An aspartate exposed on a loop marked the binding site on the target, the bacterial putative peroxiredoxin bcp. In the starting complex, this residue met a lysine and a tyrosine from a nanobody binder. All structures and effects on binding described here were a computer model's plausible estimates, not measurements.

Target sequence: MLKPNDKAPDFALPNDDGAEISLKDFGRKTLIVYFYPKDNTPGCTLEASDFSALLDEFIKKNAVVIGISPDSPKSHQNFIQKHNLKHILLSDPDKKVASLYGAFGKKMMYGKEVMGIIRSTFVIQNGIILHAFYNVRAKAHAQFILDLL

Starting nanobody sequence: QVQLVETGGGLVQTGGSLRLSCKASGRTDGINIMGWFRQAPGKERDFVAKIYWTNGFTTYADSVKGRFTISRDNASNMVYLLMNNLKPEDTAVYYCAAIDLGRTSRFTLDDINYWGQGTQVTVSS

The two are predicted to dock like this:
Amino acid sequence: MLKPNDKAPDFALPNDDGAEISLKDFGRKTLIVYFYPKDNTPGCTLEASDFSALLDEFIKKNAVVIGISPDSPKSHQNFIQKHNLKHILLSDPDKKVASLYGAFGKKMMYGKEVMGIIRSTFVIQNGIILHAFYNVRAKAHAQFILDLL
Amino acid sequence: QVQLVETGGGLVQTGGSLRLSCKASGRTDGINIMGWFRQAPGKERDFVAKIYWTNGFTTYADSVKGRFTISRDNASNMVYLLMNNLKPEDTAVYYCAAIDLGRTSRFTLDDINYWGQGTQVTVSS
Repeated sequence: MLKPNDKAPDFALPNDDGAEISLKDFGRKTLIVYFYPKDNTPGCTLEASDFSALLDEFIKKNAVVIGISPDSPKSHQNFIQKHNLKHILLSDPDKKVASLYGAFGKKMMYGKEVMGIIRSTFVIQNGIILHAFYNVRAKAHAQFILDLL
Repeated sequence: QVQLVETGGGLVQTGGSLRLSCKASGRTDGINIMGWFRQAPGKERDFVAKIYWTNGFTTYADSVKGRFTISRDNASNMVYLLMNNLKPEDTAVYYCAAIDLGRTSRFTLDDINYWGQGTQVTVSS
């Protein structure tokens, strides 16, 4: 699991257009990188909608919001259109970036242990982890992150 | 703020070519995507092409694919639209557009942060 002062793992992942977006593309901006299991599920939709609704406040604080899931660029296009999302979504189909962040691992589902995406959020500045949150609940989470900035 | 200024419009015959230019000035270091829209008489502004500032990835409207090429010059803060094999239906005011870094890569009218003044392209038969 990542902790404050760890180096943020690199990524280069396609957005909804298929354009490759990298950790380094954002200069000195603070990066809010969150991992979520799947487009168009209730918790993931709430989380994405809340981040999108607060995006202007994040931008005022020199931050950008990036959501990462295993879903395809096409799935992200549909998710963005359906919910009018305003922030960046990136595709990690092999879950390799999630694994590097510790955002893929064992979780409980219906009393059984399965492997999956662990809802998580990382605040990154100048390539360094400032905050790392694992096993995040979607409700009120985007506002909680905004208040840290 | 960012200012966008288009040049290169004009009158051209069917089958001809034009190259539009858009110069970005001001605080251009925060631009994510630049591109072009066009507005034919009596119509809404329609997407034409976009280019990502950092990596040069491009997307085109279906109606212009294979005929138009968008490109950029990082050093001069310029974006270009090379329009080949022009048709009367390409007649429109062409607008340069840009969105800020940190917003979605979606490039719709609601997403645009900066617009140019427009340059007229007229394609005659």

Residues were numbered sequentially along each chain, not by an antibody scheme. In the binder's CDR2, K50 formed a salt bridge with that aspartate, target D17, while Y52 hydrogen-bonded to target N15 and D17. CDR3 residues 101 to 106 reached from target F26 and K29 to the loop around K86. Each mutant was built on the running best and compared with it, and all substitutions were in the binder.

## Mutant 1

Together, F to H at position 57, R to Y at 103 and T to N at 104 were predicted to be neutral, so none was kept. Binder N104 gained hydrogen bonds to the target backbone, and Y103 added packing on target L55. Binder H57, however, touched only A19 of the target's D17–A19 stretch, so gains and losses may have cancelled.

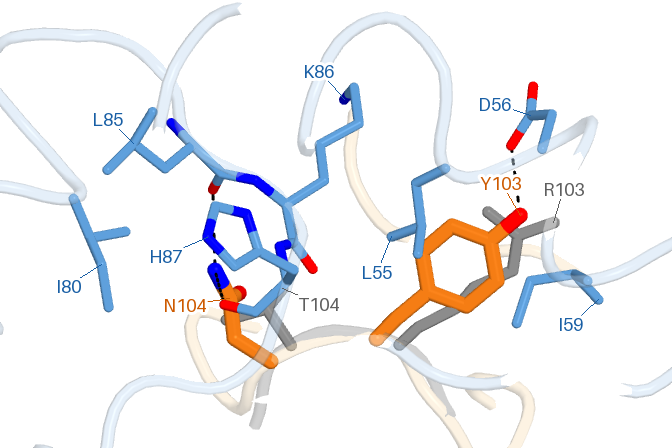
T to N at 104 and R to Y at 103 near target L55, D56 and K86, with old side chains gray, new ones orange and target residues blue. Here and below, any dashes link polar atoms that lie close in one sampled model; the discussion ignores those that don't recur across predictions.

## Mutant 2

K to I at position 50, G to S at 102 and T to N at 104 were predicted to impair binding severely and were discarded. Binder S102 reached target I59, but uncharged I50 lost the salt bridge to target D17, and the pose shifted. Leaving that aspartate without its counter-charge was a plausible cause, though not an isolated one.

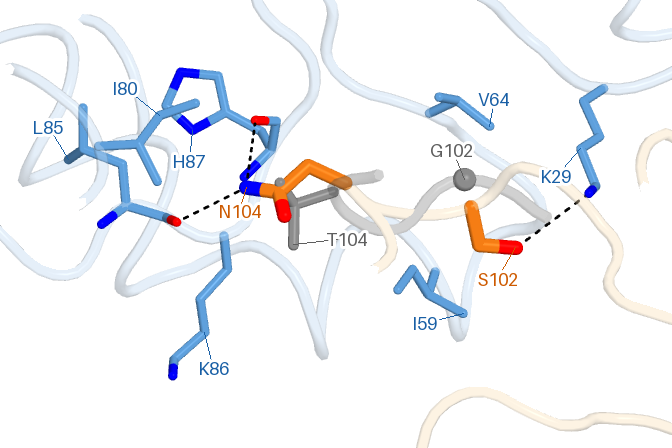
T to N at 104 and G to S at 102 near target I59, V64 and K86.

## Mutant 3

T to N at position 104 alone was predicted to boost binding and gave a new running best. This CDR3 residue retained its main-chain hydrogen bond with target K86, added bonds to the backbone of L85 and H87, and extended its packing to I80 and H87. A short amide, able to donate and accept hydrogen bonds, apparently suited the loop's exposed peptide groups.

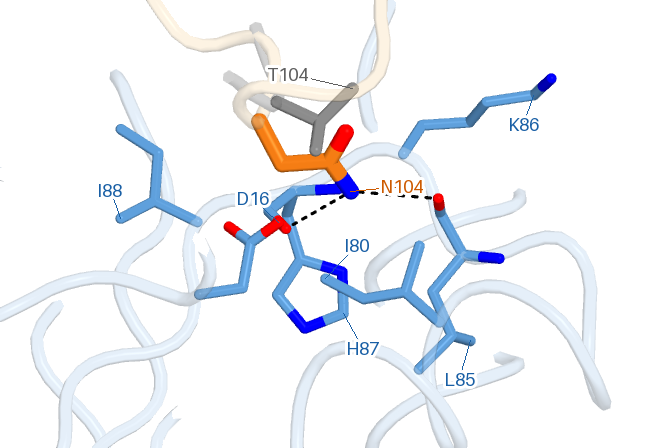
T to N at 104 beside target I80, L85, K86 and H87.

## Mutant 4

With G to V at position 102 and N to H at 104, the modelled interface deteriorated sharply, and both were dropped. Binder H104 packed on target I88 but lost all of the asparagine's hydrogen bonds. Binder V102 touched target I59, perhaps crowding a space that glycine had fitted.

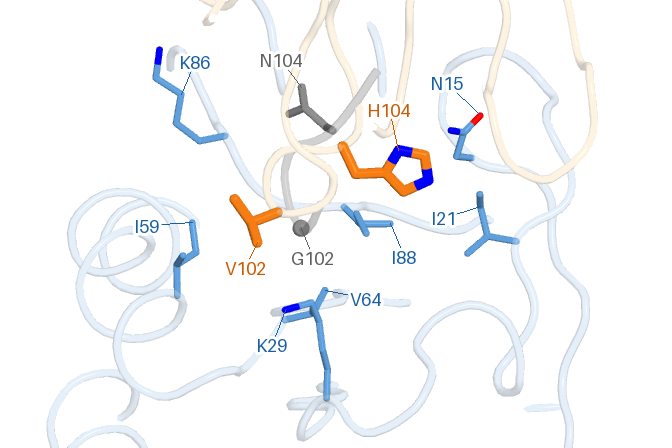
N to H at 104 and G to V at 102 near target I59, K86 and I88.

## Mutant 5

D to L at position 100 with R to Y at 103 was superior by the score and became the running best. Binder Y103 replaced the salt bridge to target D56 with a hydrogen bond and packed on L55 and I59. A ring bearing a hydroxyl seemed to match this partly hydrophobic, partly acidic helix. Position 100 had no stable target contact before or after, although an indirect contribution remained possible.

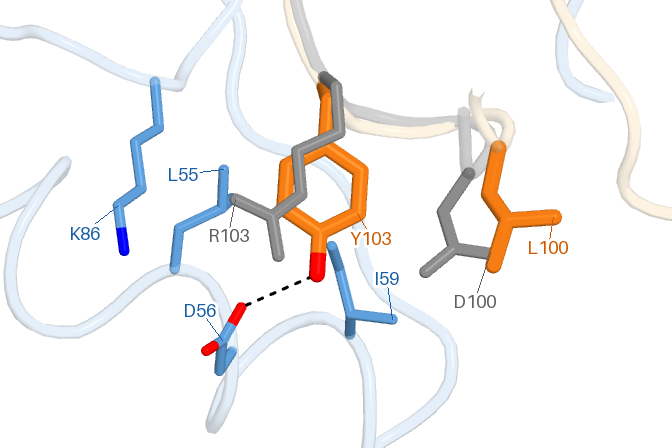
R to Y at 103 and D to L at 100, with target L55, D56 and I59.

## Mutant 6

N to K at position 104 was predicted to diminish binding and was rejected. The lysine retained the main-chain bond with target K86 but lost the additional backbone bonds across L85–H87. It was probably too long to make them, and it brought positive charge near target K86.

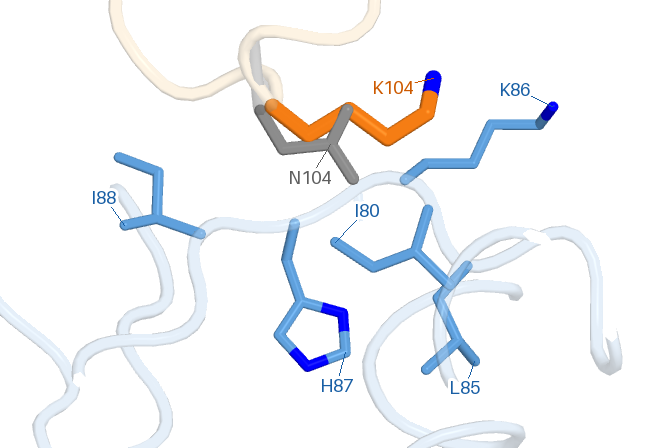
N to K at 104 beside target L85, K86 and H87.

## Mutant 7

The modelled interface improved with N to F at position 32, T to I at 54 and T to I at 108, and all three entered the running best. Binder F32 in CDR1 made a new contact with target I21, and I54 in CDR2 packed on target D25, which threonine had only grazed. Position 108 remained without lasting contact. Added nonpolar packing probably explained the gain, but individual contributions were unresolved.

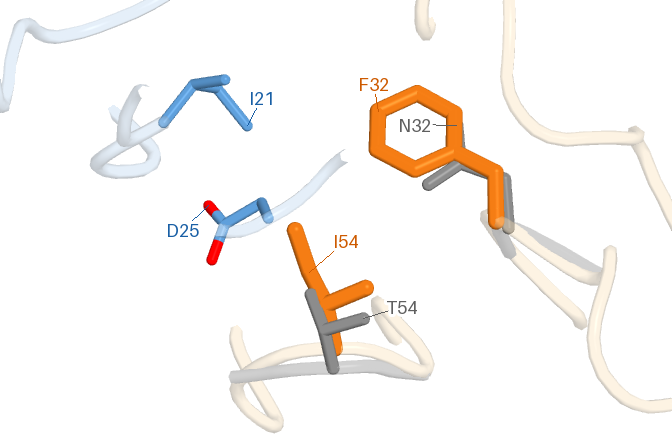
T to I at 54 and N to F at 32 beside target I21 and D25.

## Mutant 8

Y to F at position 52, Y to W at 103 and N to W at 104 were predicted to be strongly deleterious and were abandoned. The binder could not be placed reliably, leaving no contacts to interpret. Loss of the Y52 hydroxyl and the bulk of two adjacent tryptophans were both possible causes.

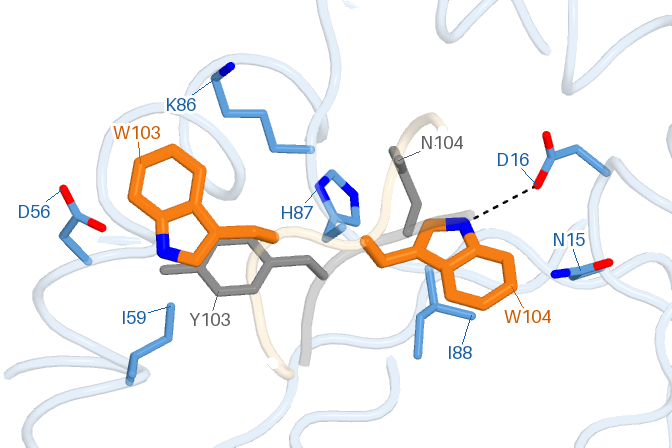
N to W at 104 and Y to W at 103 near target D56, I59 and K86.

## Mutant 9

F to G at position 57 with R to G at 106 was far inferior by the score and was not retained. Binder F57 had covered target D17, G18 and A19, while R106 had packed on target I80 and hydrogen-bonded to N84. The glycines kept none of this, which likely outweighed any relief of repulsion between binder R106 and target K86.

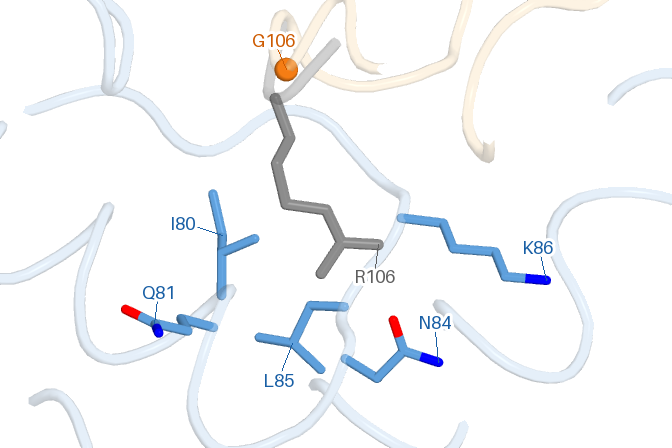
R to G at 106 near target I80, N84 and K86.

## Mutant 10

Y to L at position 103 and S to K at 105 were predicted to diminish binding greatly, leaving the running best unchanged. Binder L103 only brushed the target helix. Binder K105 lost the serine's hydrogen bonds to target D16 and D17 and formed no salt bridge, suggesting that fit mattered more here than opposite charge.

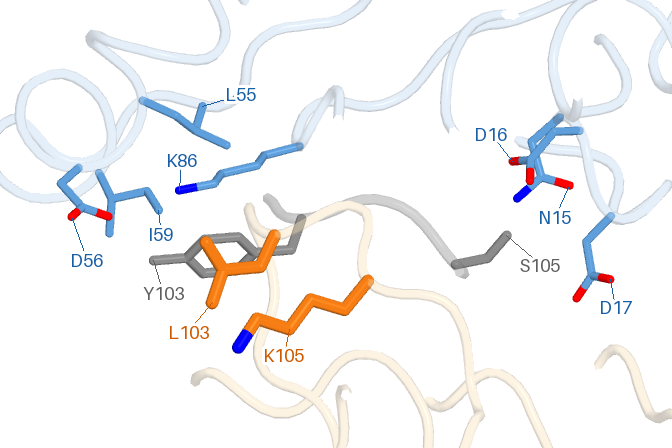
Y to L at 103 and S to K at 105 near target D16, D17 and D56.

## Mutant 11

For L to M at position 101, the predicted effect was neutral, and leucine stayed. Methionine packed against target F26 and K29 as leucine had, consistent with a patch that accepted either medium-sized hydrophobic side chain.

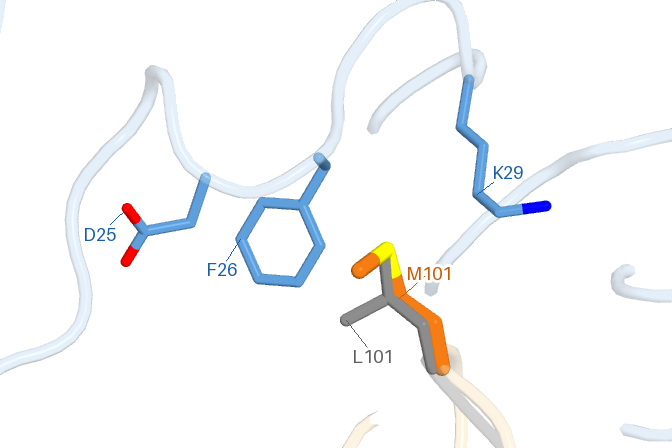
L to M at 101 beside target F26 and K29.

## Mutant 12

N to K at position 55, F to P at 57 and Y to R at 103 were predicted to impair binding and were set aside. Binder K55 lost the hydrogen bond to the target E20 backbone, and P57 touched only target A19. Binder R103 restored the salt bridge to target D56 but gave up packing on L55 and I59. The charge pair apparently did not offset these losses.

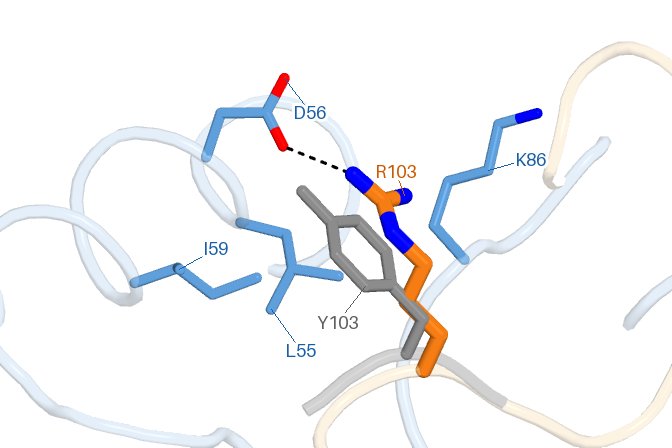
Y to R at 103 near target L55, D56 and I59.

## Mutant 13

G to D at position 30, L to I at 101 and I to T at 108 left the score essentially unchanged and were not adopted. Binder I101 preserved the packing on target F26 and K29, and T108 made no persistent contact. Binder D30 formed a salt bridge with target K29 without net benefit, perhaps because water competes well for surface charges.

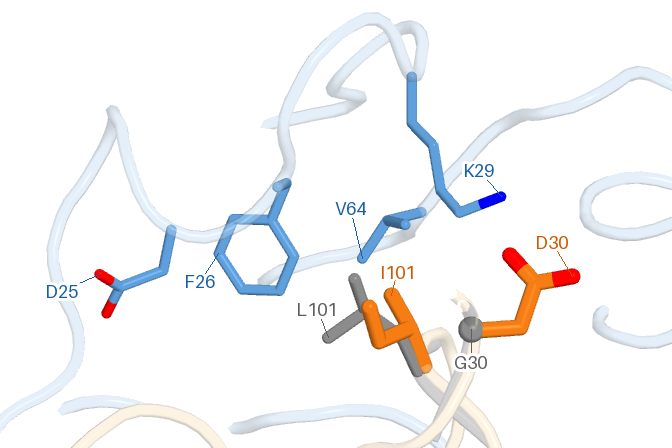
L to I at 101 and G to D at 30 near target F26 and K29.

## Mutant 14

Y to R at position 52, Y to V at 103 and N to Q at 104 were far inferior by the score and were discarded. No dependable binding pose emerged. Three hydrogen-bonding residues had changed at once, so the result could not be assigned to one.

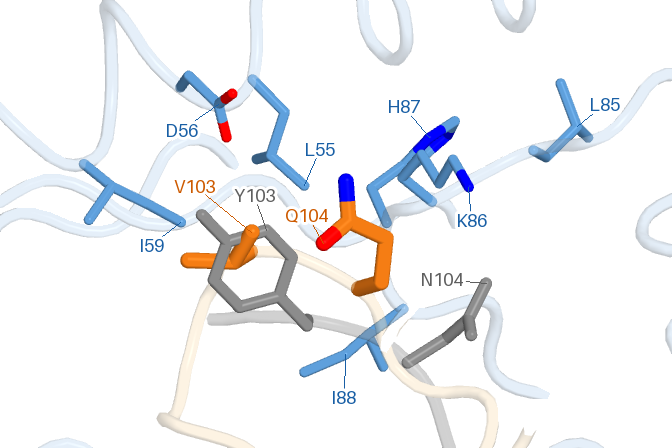
N to Q at 104 and Y to V at 103, laid onto the earlier design's pose near target D56, I59 and K86.

## Mutant 15

Y to G at position 52 alone was predicted to be deleterious, and tyrosine was retained. Hydrogen bonds to target N15 and D17 disappeared, as did the ring's packing on D17 and A19. Binder N55 and F57 also lost contacts, suggesting that the tyrosine helped position CDR2.

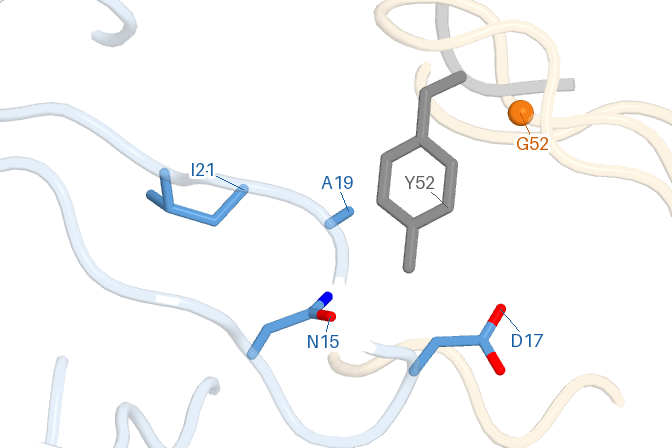
Y to G at 52 near target N15, D17 and A19.

## Mutant 16

After Y to S at position 52, N to Q at 104 and D to A at 111, the modelled interface deteriorated markedly, and none was kept. Binder S52 made no steady contact despite its hydroxyl, and A111 lost the aspartate's salt bridge with target K86. Binder Q104 held only target K86, so an amide one methylene longer seemed unable to reproduce the asparagine's bonds.

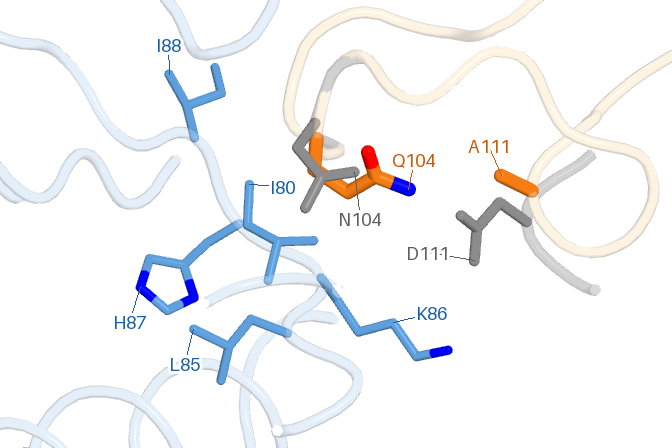
N to Q at 104 and D to A at 111 near target L85, K86 and H87.

## Mutant 17

Y to L at position 52 with I to T at 54 was predicted to diminish binding and was rejected. Binder L52 merely grazed target A19 and could not replace the tyrosine's hydrogen bonds, while T54 lost the packing on target D25.

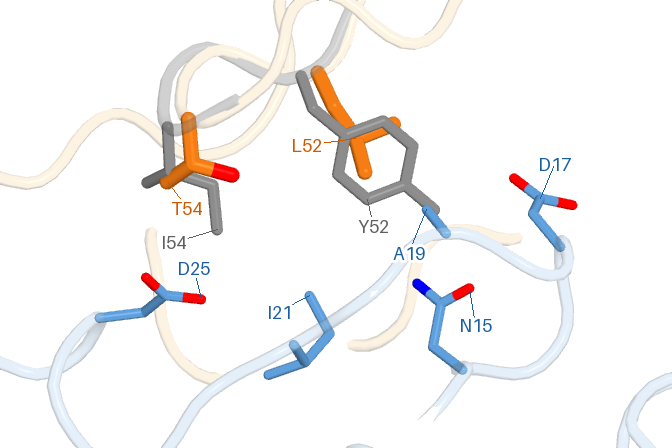
Y to L at 52 and I to T at 54 near target D17, A19 and D25.

## Final design and site preferences

Mutant 7 was the overall best, far superior to the start by the score and with a confidently predicted interface. It had acquired F32, I54, L100, Y103, N104 and I108.

Final nanobody sequence: QVQLVETGGGLVQTGGSLRLSCKASGRTDGIFIMGWFRQAPGKERDFVAKIYWINGFTTYADSVKGRFTISRDNASNMVYLLMNNLKPEDTAVYYCAAILLGYNSRFILDDINYWGQGTQVTVSS

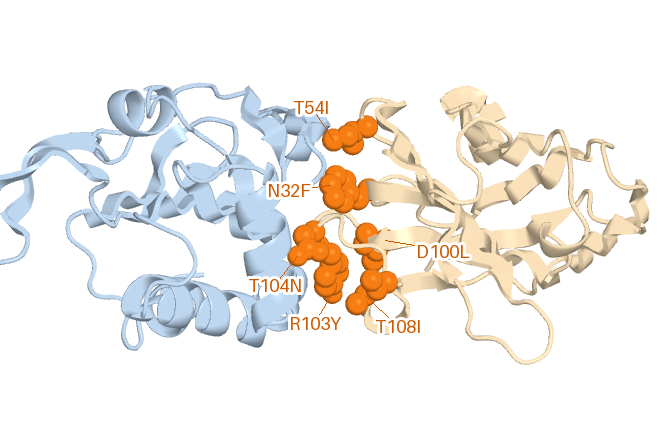
The final complex, with the target pale blue, the binder pale orange and side chains that differ from the start as orange spheres.

Single substitutions gave the clearest evidence: the predictions favored a short amide, binder N104, against the target's L85–H87 backbone, and a hydroxyl-bearing ring, Y52, against target N15 and D17.

Combined substitutions pointed to further preferences. Around target D16–A19, these were a positive charge at binder position 50, a small hydroxyl at 105 and a nonpolar ring at 57. Binder Y103 suited target L55, D56 and I59, while R106 engaged target N84 and D111 paired with K86. Nonpolar side chains at binder positions 32 and 54 extended the packing, and position 101 accepted leucine, methionine or isoleucine.

The predictions argued against replacing Y52, enlarging N104 or, less certainly, enlarging G102 or removing the side chains at 57 and 106. They favored preserving closely fitted hydrogen bonds and adding packing around them over introducing new charges.